# Mutating a minibinder against a DUF1476 domain-containing protein

The target is a DUF1476 domain-containing protein from Hyphomicrobiales.

Target sequence: MTTRETPDMLEQRERAAESGFVHERDVAFQAHARRDRMFGRWVGHLIGLSGAAADDYGRTLMLSNVEGGSDETLLAAVRTDLAKHGVFGVRATEERLQRKLERLGALADAHLRG

Starting binder sequence: SAEEVIELIRRIVREARRRGMRVGMAGYSPERRIIYLAADPSQRPLIEKLKRLLRRRRFRLRYAF

A model of the two together, with the target as the first chain:
């Protein structure tokens, strides 16, 4: 039936593993949200926003993508906004948008891990 | 049940969104009893209310502004 450690020791190991899993998931959640806000703020600057307006654009972008969104839906929304504001070359530079998003993701992750 | 709590919060958030409040349900885990929300900082009162509600239900709330 049971071989192994005592039930208390098994429970302690399971709790430790769960705590580590929950921590990593929480960090990933915060990093993702921070990345999207930072990306949106950067895009906001490209379309002529600054200060609080750029911050608000970033939060709007993050919130618009939070429920079931993907990086592709995020990038598509940004490409539309850039084209609408006459920021040239955005479609031809999809790779640059993707690289910026990746770099900001790494930065957000590093910020949260200290 | 964990699923009932998640559904309750989903309904609350959807109603808040219909009223124009800047908040969204980013994820959840019934197994870990966690709910993830994203919101504008202006929604801190709602976040604090949901935090208290969830604490009574043995759920943890994680949120991002």
């Amino acid at each position: 039936m049971t071989t192994r450690e005592t039930p208390d020791m098994l429970e302690q190991r399971e709790r430790a593993a769960e705590s580590g899993f929950v921590h990593e998931r929480d960090v990933a959640f915060q990093a993702h949200a921070r990345r999207d806000r930072m990306f949106g703020r950067w895009v906001g600057h490209l379309i002529g926003l600054s200060g609080a307006a750029a911050d608000d654009y970033g939060r709007t972008l993050m919130l618009s993508n939070v429920e079931g969104g993907s990086d592709e839906t995020l990038l598509a929304a940004v490409r539309t906004d850039l084209a609408k504001h006459g920021v040239f070359g955005v479609r031809a530079t999809e790779e640059r948008l993707q690289r910026k998003l990746e770099r900001l993701g790494a930065l957000a992750d590093a910020h949260l891990r200290g | 049940s964990a699923e009932e709590v998640i559904e309750l919060i989903r309904r609350i958030v959807r109603e808040a969104r219909r009223r124009g409040m800047r908040v969204g349900m980013a994820g959840y885990s019934p197994e870990r009893r966690i709910i993830y929300l994203a919101a504008d900082p202006s929604q801190r009162p709602l976040i604090e209310k949901l935090k208290r509600l969830l604490r009574r239900r043995r759920f943890r709330l994680r949120y991002a502004f």

All structures and changes in binding described here are computed, and none has been checked by measurement.

## Trial 1: R32E and Y36A

Binder R32, in a loop, forms a salt bridge with target E18 and lies against F21 and V22. Binder Y36, on strand 2, rests on target R25, D26 and F29 and hydrogen-bonds to D26.

Benchmarked against the starting design, the variant ranks far lower for predicted binding. No reliable pose emerges. Glutamate would face a like charge at E18, and alanine gives up both ring and hydroxyl, so either could be responsible.

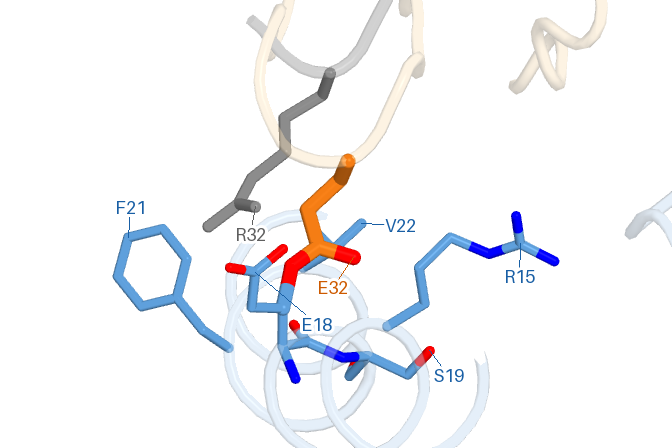
R32E beside target E18, F21 and V22, with the old side chain in gray, the new one in orange and target residues in blue. These views use one predicted model apiece and draw its polar contacts as dashes; the text goes by what most predictions agree on, which may be fewer bonds.

## Trial 2: R17Q and I34L

Binder R17, on helix 1, only grazes target L63 and E67, while binder I34, on strand 2, packs against target V22.

The computed binding call is weaker than for the starting design. Q17 gains a hydrogen bond to E67, but L34 scarcely reaches V22. Isoleucine's branched shape may fit here in a way that leucine's does not.

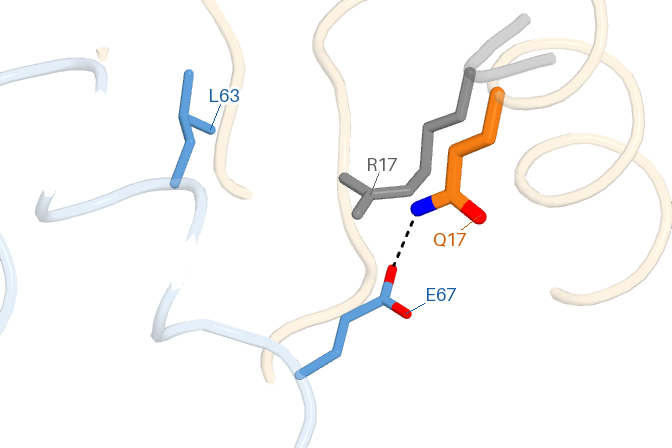
R17Q with target L63 and E67.

## Trial 3: A39I and P41I

Binder A39, on strand 2, sits at the fringe of target M62 and L63. In the following loop, binder P41 lies against target R59.

Together these mutations strongly disfavor predicted binding, and the complex cannot be modelled with confidence. Isoleucine may be too bulky at 39, or the loop may need proline's rigidity.

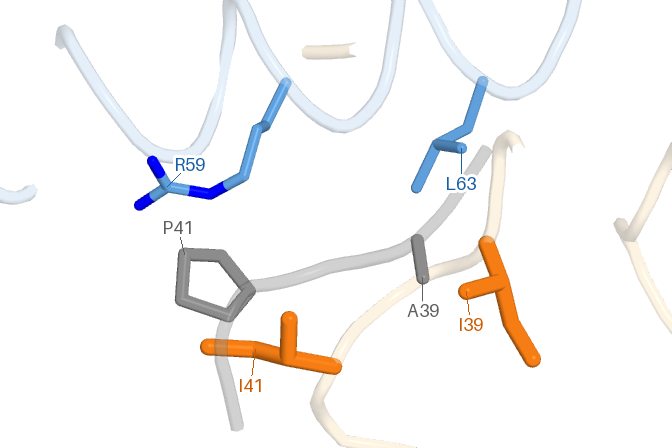
A39I and P41I with target R59 and L63.

## Trial 4: Y36Q and A64S

Binder Y36 covers target R25, D26 and F29 and hydrogen-bonds to D26. Binder A64, on strand 3, also touches F29.

The pair leaves the modelled hold on the target far looser, with no dependable pose. Both mutations put polar groups beside the F29 ring, which probably prefers nonpolar company.

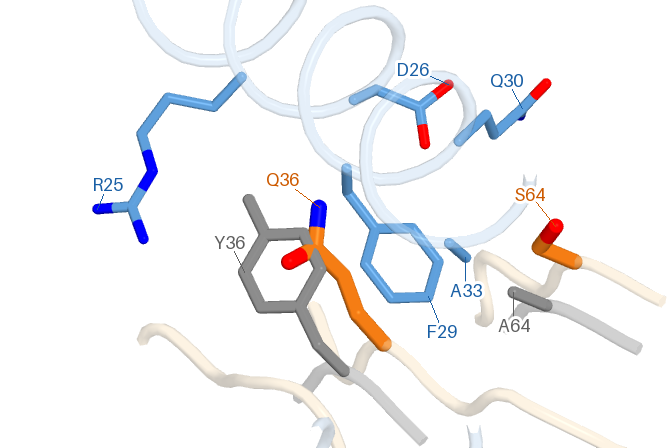
Y36Q and A64S with target R25, D26, F29, Q30 and A33.

## Trial 5: M25Y and D40E

Binder M25, on strand 1, brushes target V66 and E67. Binder D40, in a loop, forms a salt bridge with target R59 but sits near the like charge of D56.

Grafting these onto the starting design greatly loosens its predicted grip. Y25 packs on E67 and binder R10 gains a salt bridge there, but binder Y36 stops packing on D26. E40 loses the R59 bridge while staying near D56, so it plausibly keeps the repulsion without the compensation.

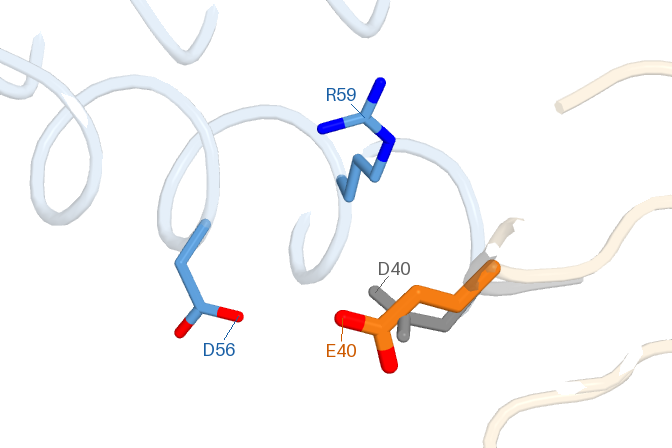
D40E with target D56 and R59.

## Trial 6: Y28W and A64L

Binder Y28, on strand 1, makes only glancing contact with target R25, and binder A64 rests on target F29.

The variant ranks about level with the starting design for predicted binding and is not kept. The pose shifts: W28 packs on R25, and L64 on target A33, R34, R37 and M62. Binder R17 hydrogen-bonds to the target's L63 backbone, and Y36 trades R25 for Q30. However, binder A26 leaves F29 and R32 loses its E18 salt bridge, so gains and losses seem to cancel.

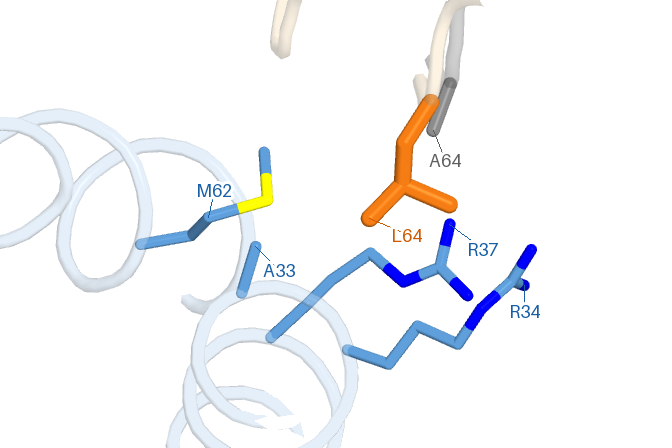
A64L with target A33, R34, R37 and M62, the old binder superposed on the new pose.

## Trial 7: R17Y and R62F

Binder R17 is marginal to target L63 and E67, whereas binder R62, on strand 3, lies against target D26 and forms a salt bridge with it.

Predicted binding is much weakened relative to the starting design, and no convincing pose is found. Phenylalanine cannot pair with the D26 carboxylate, which makes R62F the likelier culprit, though R17Y may contribute.

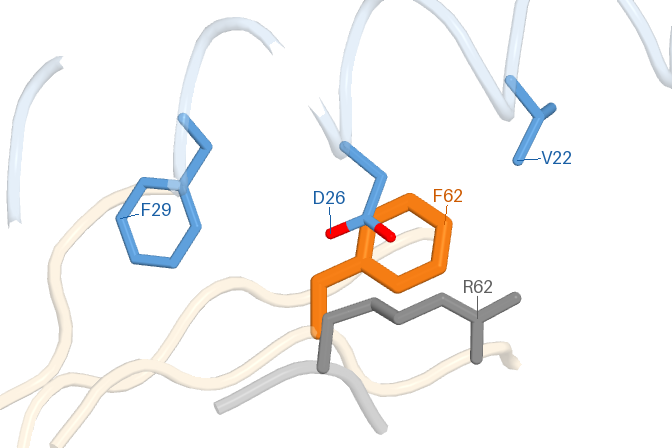
R62F with target V22, D26 and F29.

## Trial 8: R22Q and L37F

Binder R22, in a loop, forms a salt bridge with target D56 and a hydrogen bond to T60, close to the like charge of R59. Binder L37, on strand 2, hardly touches target F29.

These mutations are computed to disfavor binding heavily, leaving the pose uncertain. Glutamine forfeits the salt bridge, and the larger ring at 37 could disturb the binder's own packing.

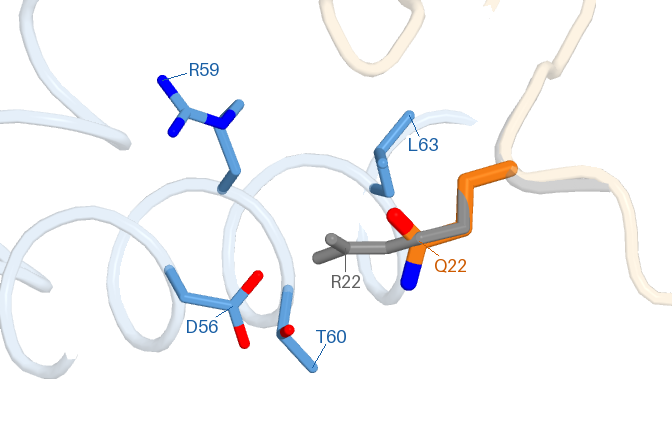
R22Q with target D56, R59, T60 and L63, the variant superposed on the earlier design's pose.

## Trial 9: A26V and Y63W

Binder A26, on strand 1, packs against target F29. Binder Y63, on strand 3, makes a backbone hydrogen bond to target Q30.

The predicted hold becomes far looser, and the binder has no trustworthy placement. Valine may crowd F29. Tryptophan could in principle keep the backbone bond, so the contacts offer no clear account of its role.

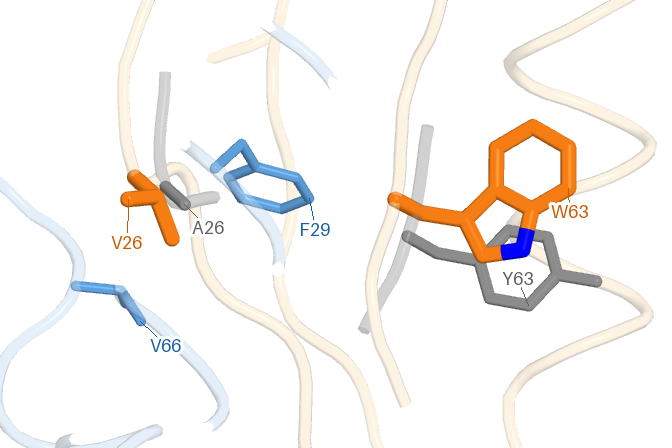
A26V and Y63W with target F29 and V66.

## Trial 10: M25S and S29E

Both positions are on the binder's strand 1, where M25 skims target V66 and E67, and S29 skims target R25.

Adding these mutations is expected to loosen the grip severely, and no firm pose results. Such light contacts do not explain the loss; an effect on the strand itself is possible.

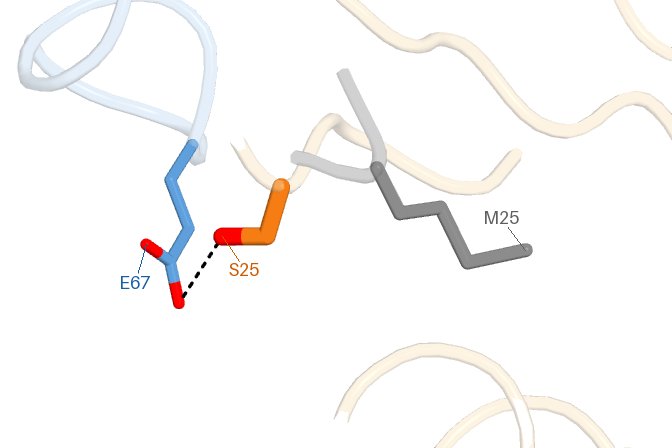
M25S with target E67.

## Trial 11: R32Y and D40F

Each mutation removes a salt bridge. Binder R32 pairs with target E18 and lies on F21 and V22, while binder D40 pairs with target R59, near D56.

Against the starting design, the variant ranks higher for predicted binding and becomes the best design so far, carrying both mutations forward. Y32 packs on E18 and V22, and F40 spreads across target D56, R59, T60 and L63. Binder A26 gains contact with V66, while binder R22 loses its bonds to D56 and T60, and Y36 leaves R25.

Charged side chains have nonpolar stems on which a ring can lie. That packing, with relief of the repulsion at D56, probably outweighs the lost salt bridges, though neither mutation is tested alone.

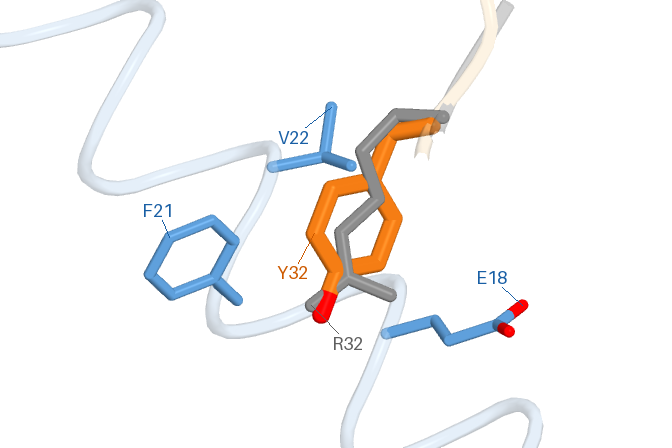
R32Y with target E18, F21 and V22.

## Trial 12: V23M and Y36K

Binder V23, on strand 1, just reaches target L63. Binder Y36 hydrogen-bonds to target D26 and packs on F29.

The computed call is much weaker binding than for the best design so far. M23 remains peripheral, and binder A38 picks up target V66. K36 still touches F29, but loses the D26 bond and brings a positive charge near target R25. All three replacements of Y36 have fared badly, suggesting that its ring and hydroxyl matter.

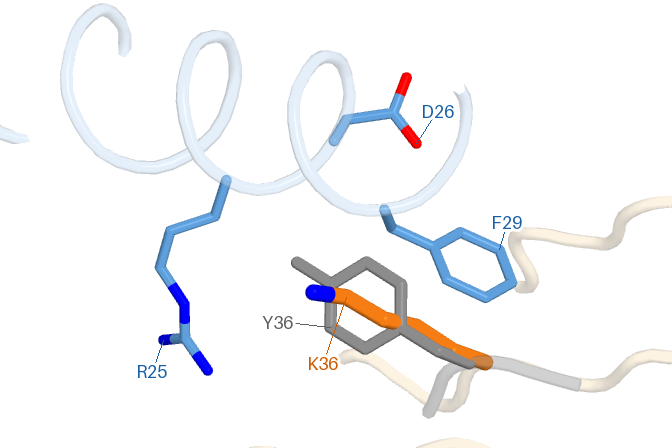
Y36K with target R25, D26 and F29.

## Trial 13: L37I and R60E

Binder L37 lies at the edge of target F29, and binder R60, on strand 3, now leans on target V22.

The pair has a roughly neutral influence on predicted binding and is not carried forward. I37 stays marginal, and E60 makes no lasting contact with the target. The contact between binder R60 and V22 appears dispensable.

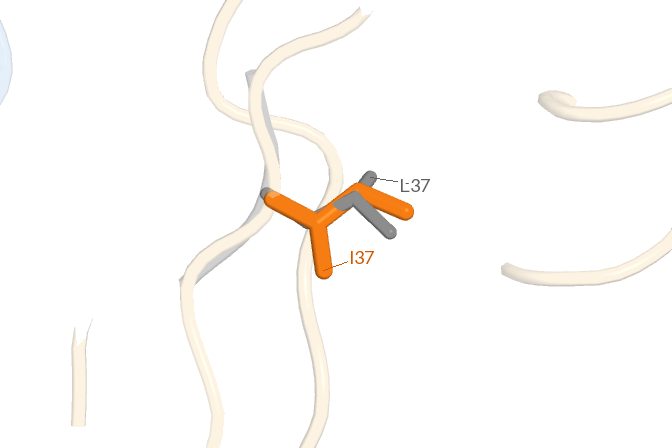
L37I, with no target residue near enough to be drawn.

## Trial 14: I34F and F65Q

Binder I34 packs on target V22, and the binder's last residue, F65, makes a backbone hydrogen bond to target R37.

These mutations leave the modelled hold far looser than in the best design so far. Both local contacts survive, but binder Y36 loses its hydrogen bond to D26, and F40 comes off D56. A bulkier residue at 34, or the missing ring at 65, may unsettle the wider fit.

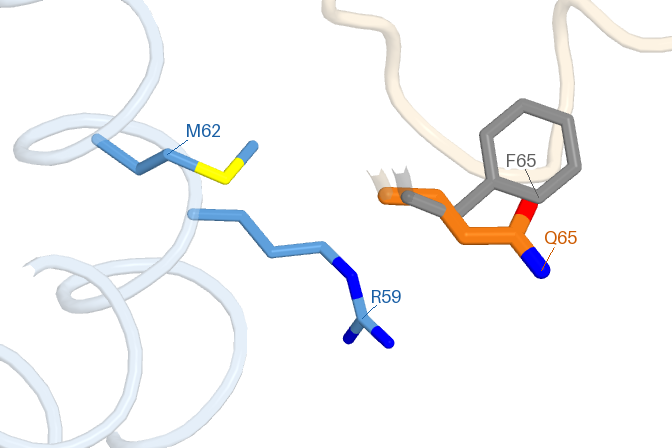
F65Q with target R59 and M62.

## Trial 15: Y28H and A38L

Binder Y28 barely reaches target R25, while binder A38, on strand 2, now sits against target M62.

Grafting these onto the best design so far improves its predicted grip, and both are kept. L38 contacts F29 as well as M62, plausibly filling nonpolar space that alanine leaves open. H28 hydrogen-bonds to target E67, which also gains a salt bridge from binder R10, and both packing and a backbone-to-backbone hydrogen bond from binder M25. Binder A26 lets go of V66. Either the added packing or this network around E67 could account for the gain.

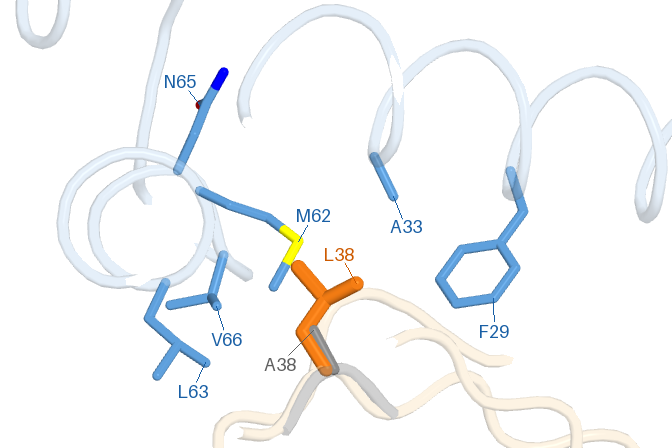
A38L with target F29, A33, M62, L63 and V66.

## Trial 16: R22S and Y63Q

Binder R22 now only brushes target D56 and L63, and binder Y63 retains its backbone hydrogen bond to target Q30.

Compared with the best design so far, the variant ranks far lower for predicted binding and has no credible pose. The contacts do not explain this, since one is faint and the other uses the backbone. These side chains may instead support the binder's shape.

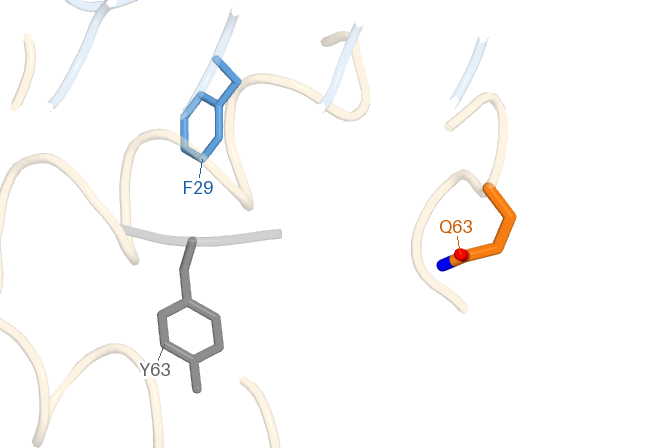
Y63Q with target F29, the variant superposed on the earlier design's pose.

## Trial 17: Y32K and A64N

Binder Y32 lies across target E18, F21 and V22, and binder A64 rests against target F29.

Predicted binding falls far below that of the best design so far, with no settled pose. Lysine could pair with E18 but lacks the flat surface shared by arginine and tyrosine. Asparagine, like serine earlier, puts a polar group beside F29. Either may be costly.

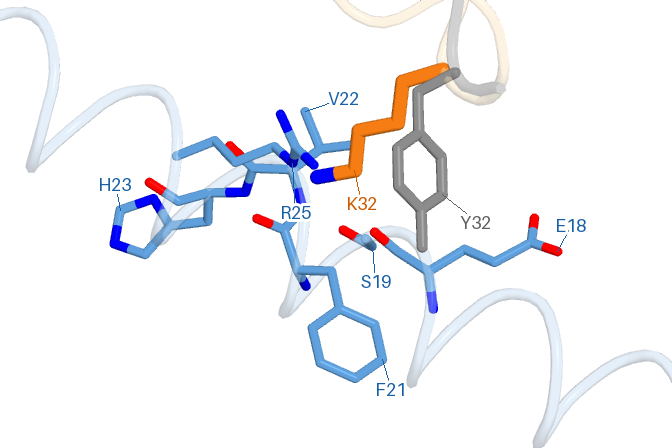
Y32K with target E18, F21, V22 and R25.

## What this target wants from a binder

The best design overall comes from trial 15 and carries Y28H, R32Y, A38L and D40F. Its interface is modelled with confidence, and its predicted binding ranks far above that of the start.

Final binder sequence: SAEEVIELIRRIVREARRRGMRVGMAGHSPEYRIIYLLAFPSQRPLIEKLKRLLRRRRFRLRYAF

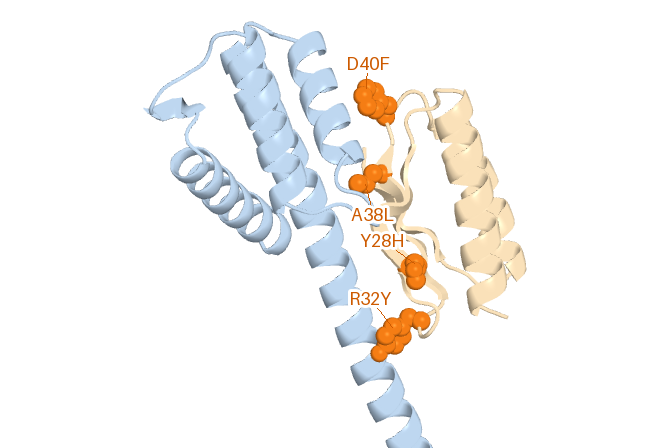
The final complex, with the target in pale blue, the binder in pale orange and the side chains that differ from the start as orange spheres.

Mutations were always made in pairs, so individual preferences are inferences. The predictions favor surrounding target F29 with nonpolar surface: small alanines at binder 26 and 64, tyrosine at 36, and leucine at 38, which also reaches target M62. They favor aromatic rings on both flanks, with binder Y32 over target E18, F21 and V22, and binder F40 over target D56, R59, T60 and L63. Beside these, binder I34 fits against V22 and P41 against R59.

The favored polar contacts center on two acidic target residues. D26 takes a hydrogen bond from binder Y36 and a salt bridge from R62, while E67 engages binder R10, H28 and the M25 backbone. The backbones of binder Y63 and F65 bond to target Q30 and R37.

The predictions argue against replacing binder Y36, I34 or R62, putting polar residues at 64, or placing glutamate at 32 or 40, next to the target's own acids. They also counsel care at binder 22, 25 and 63, where every variant fared poorly even though the side-chain contacts there can look slight.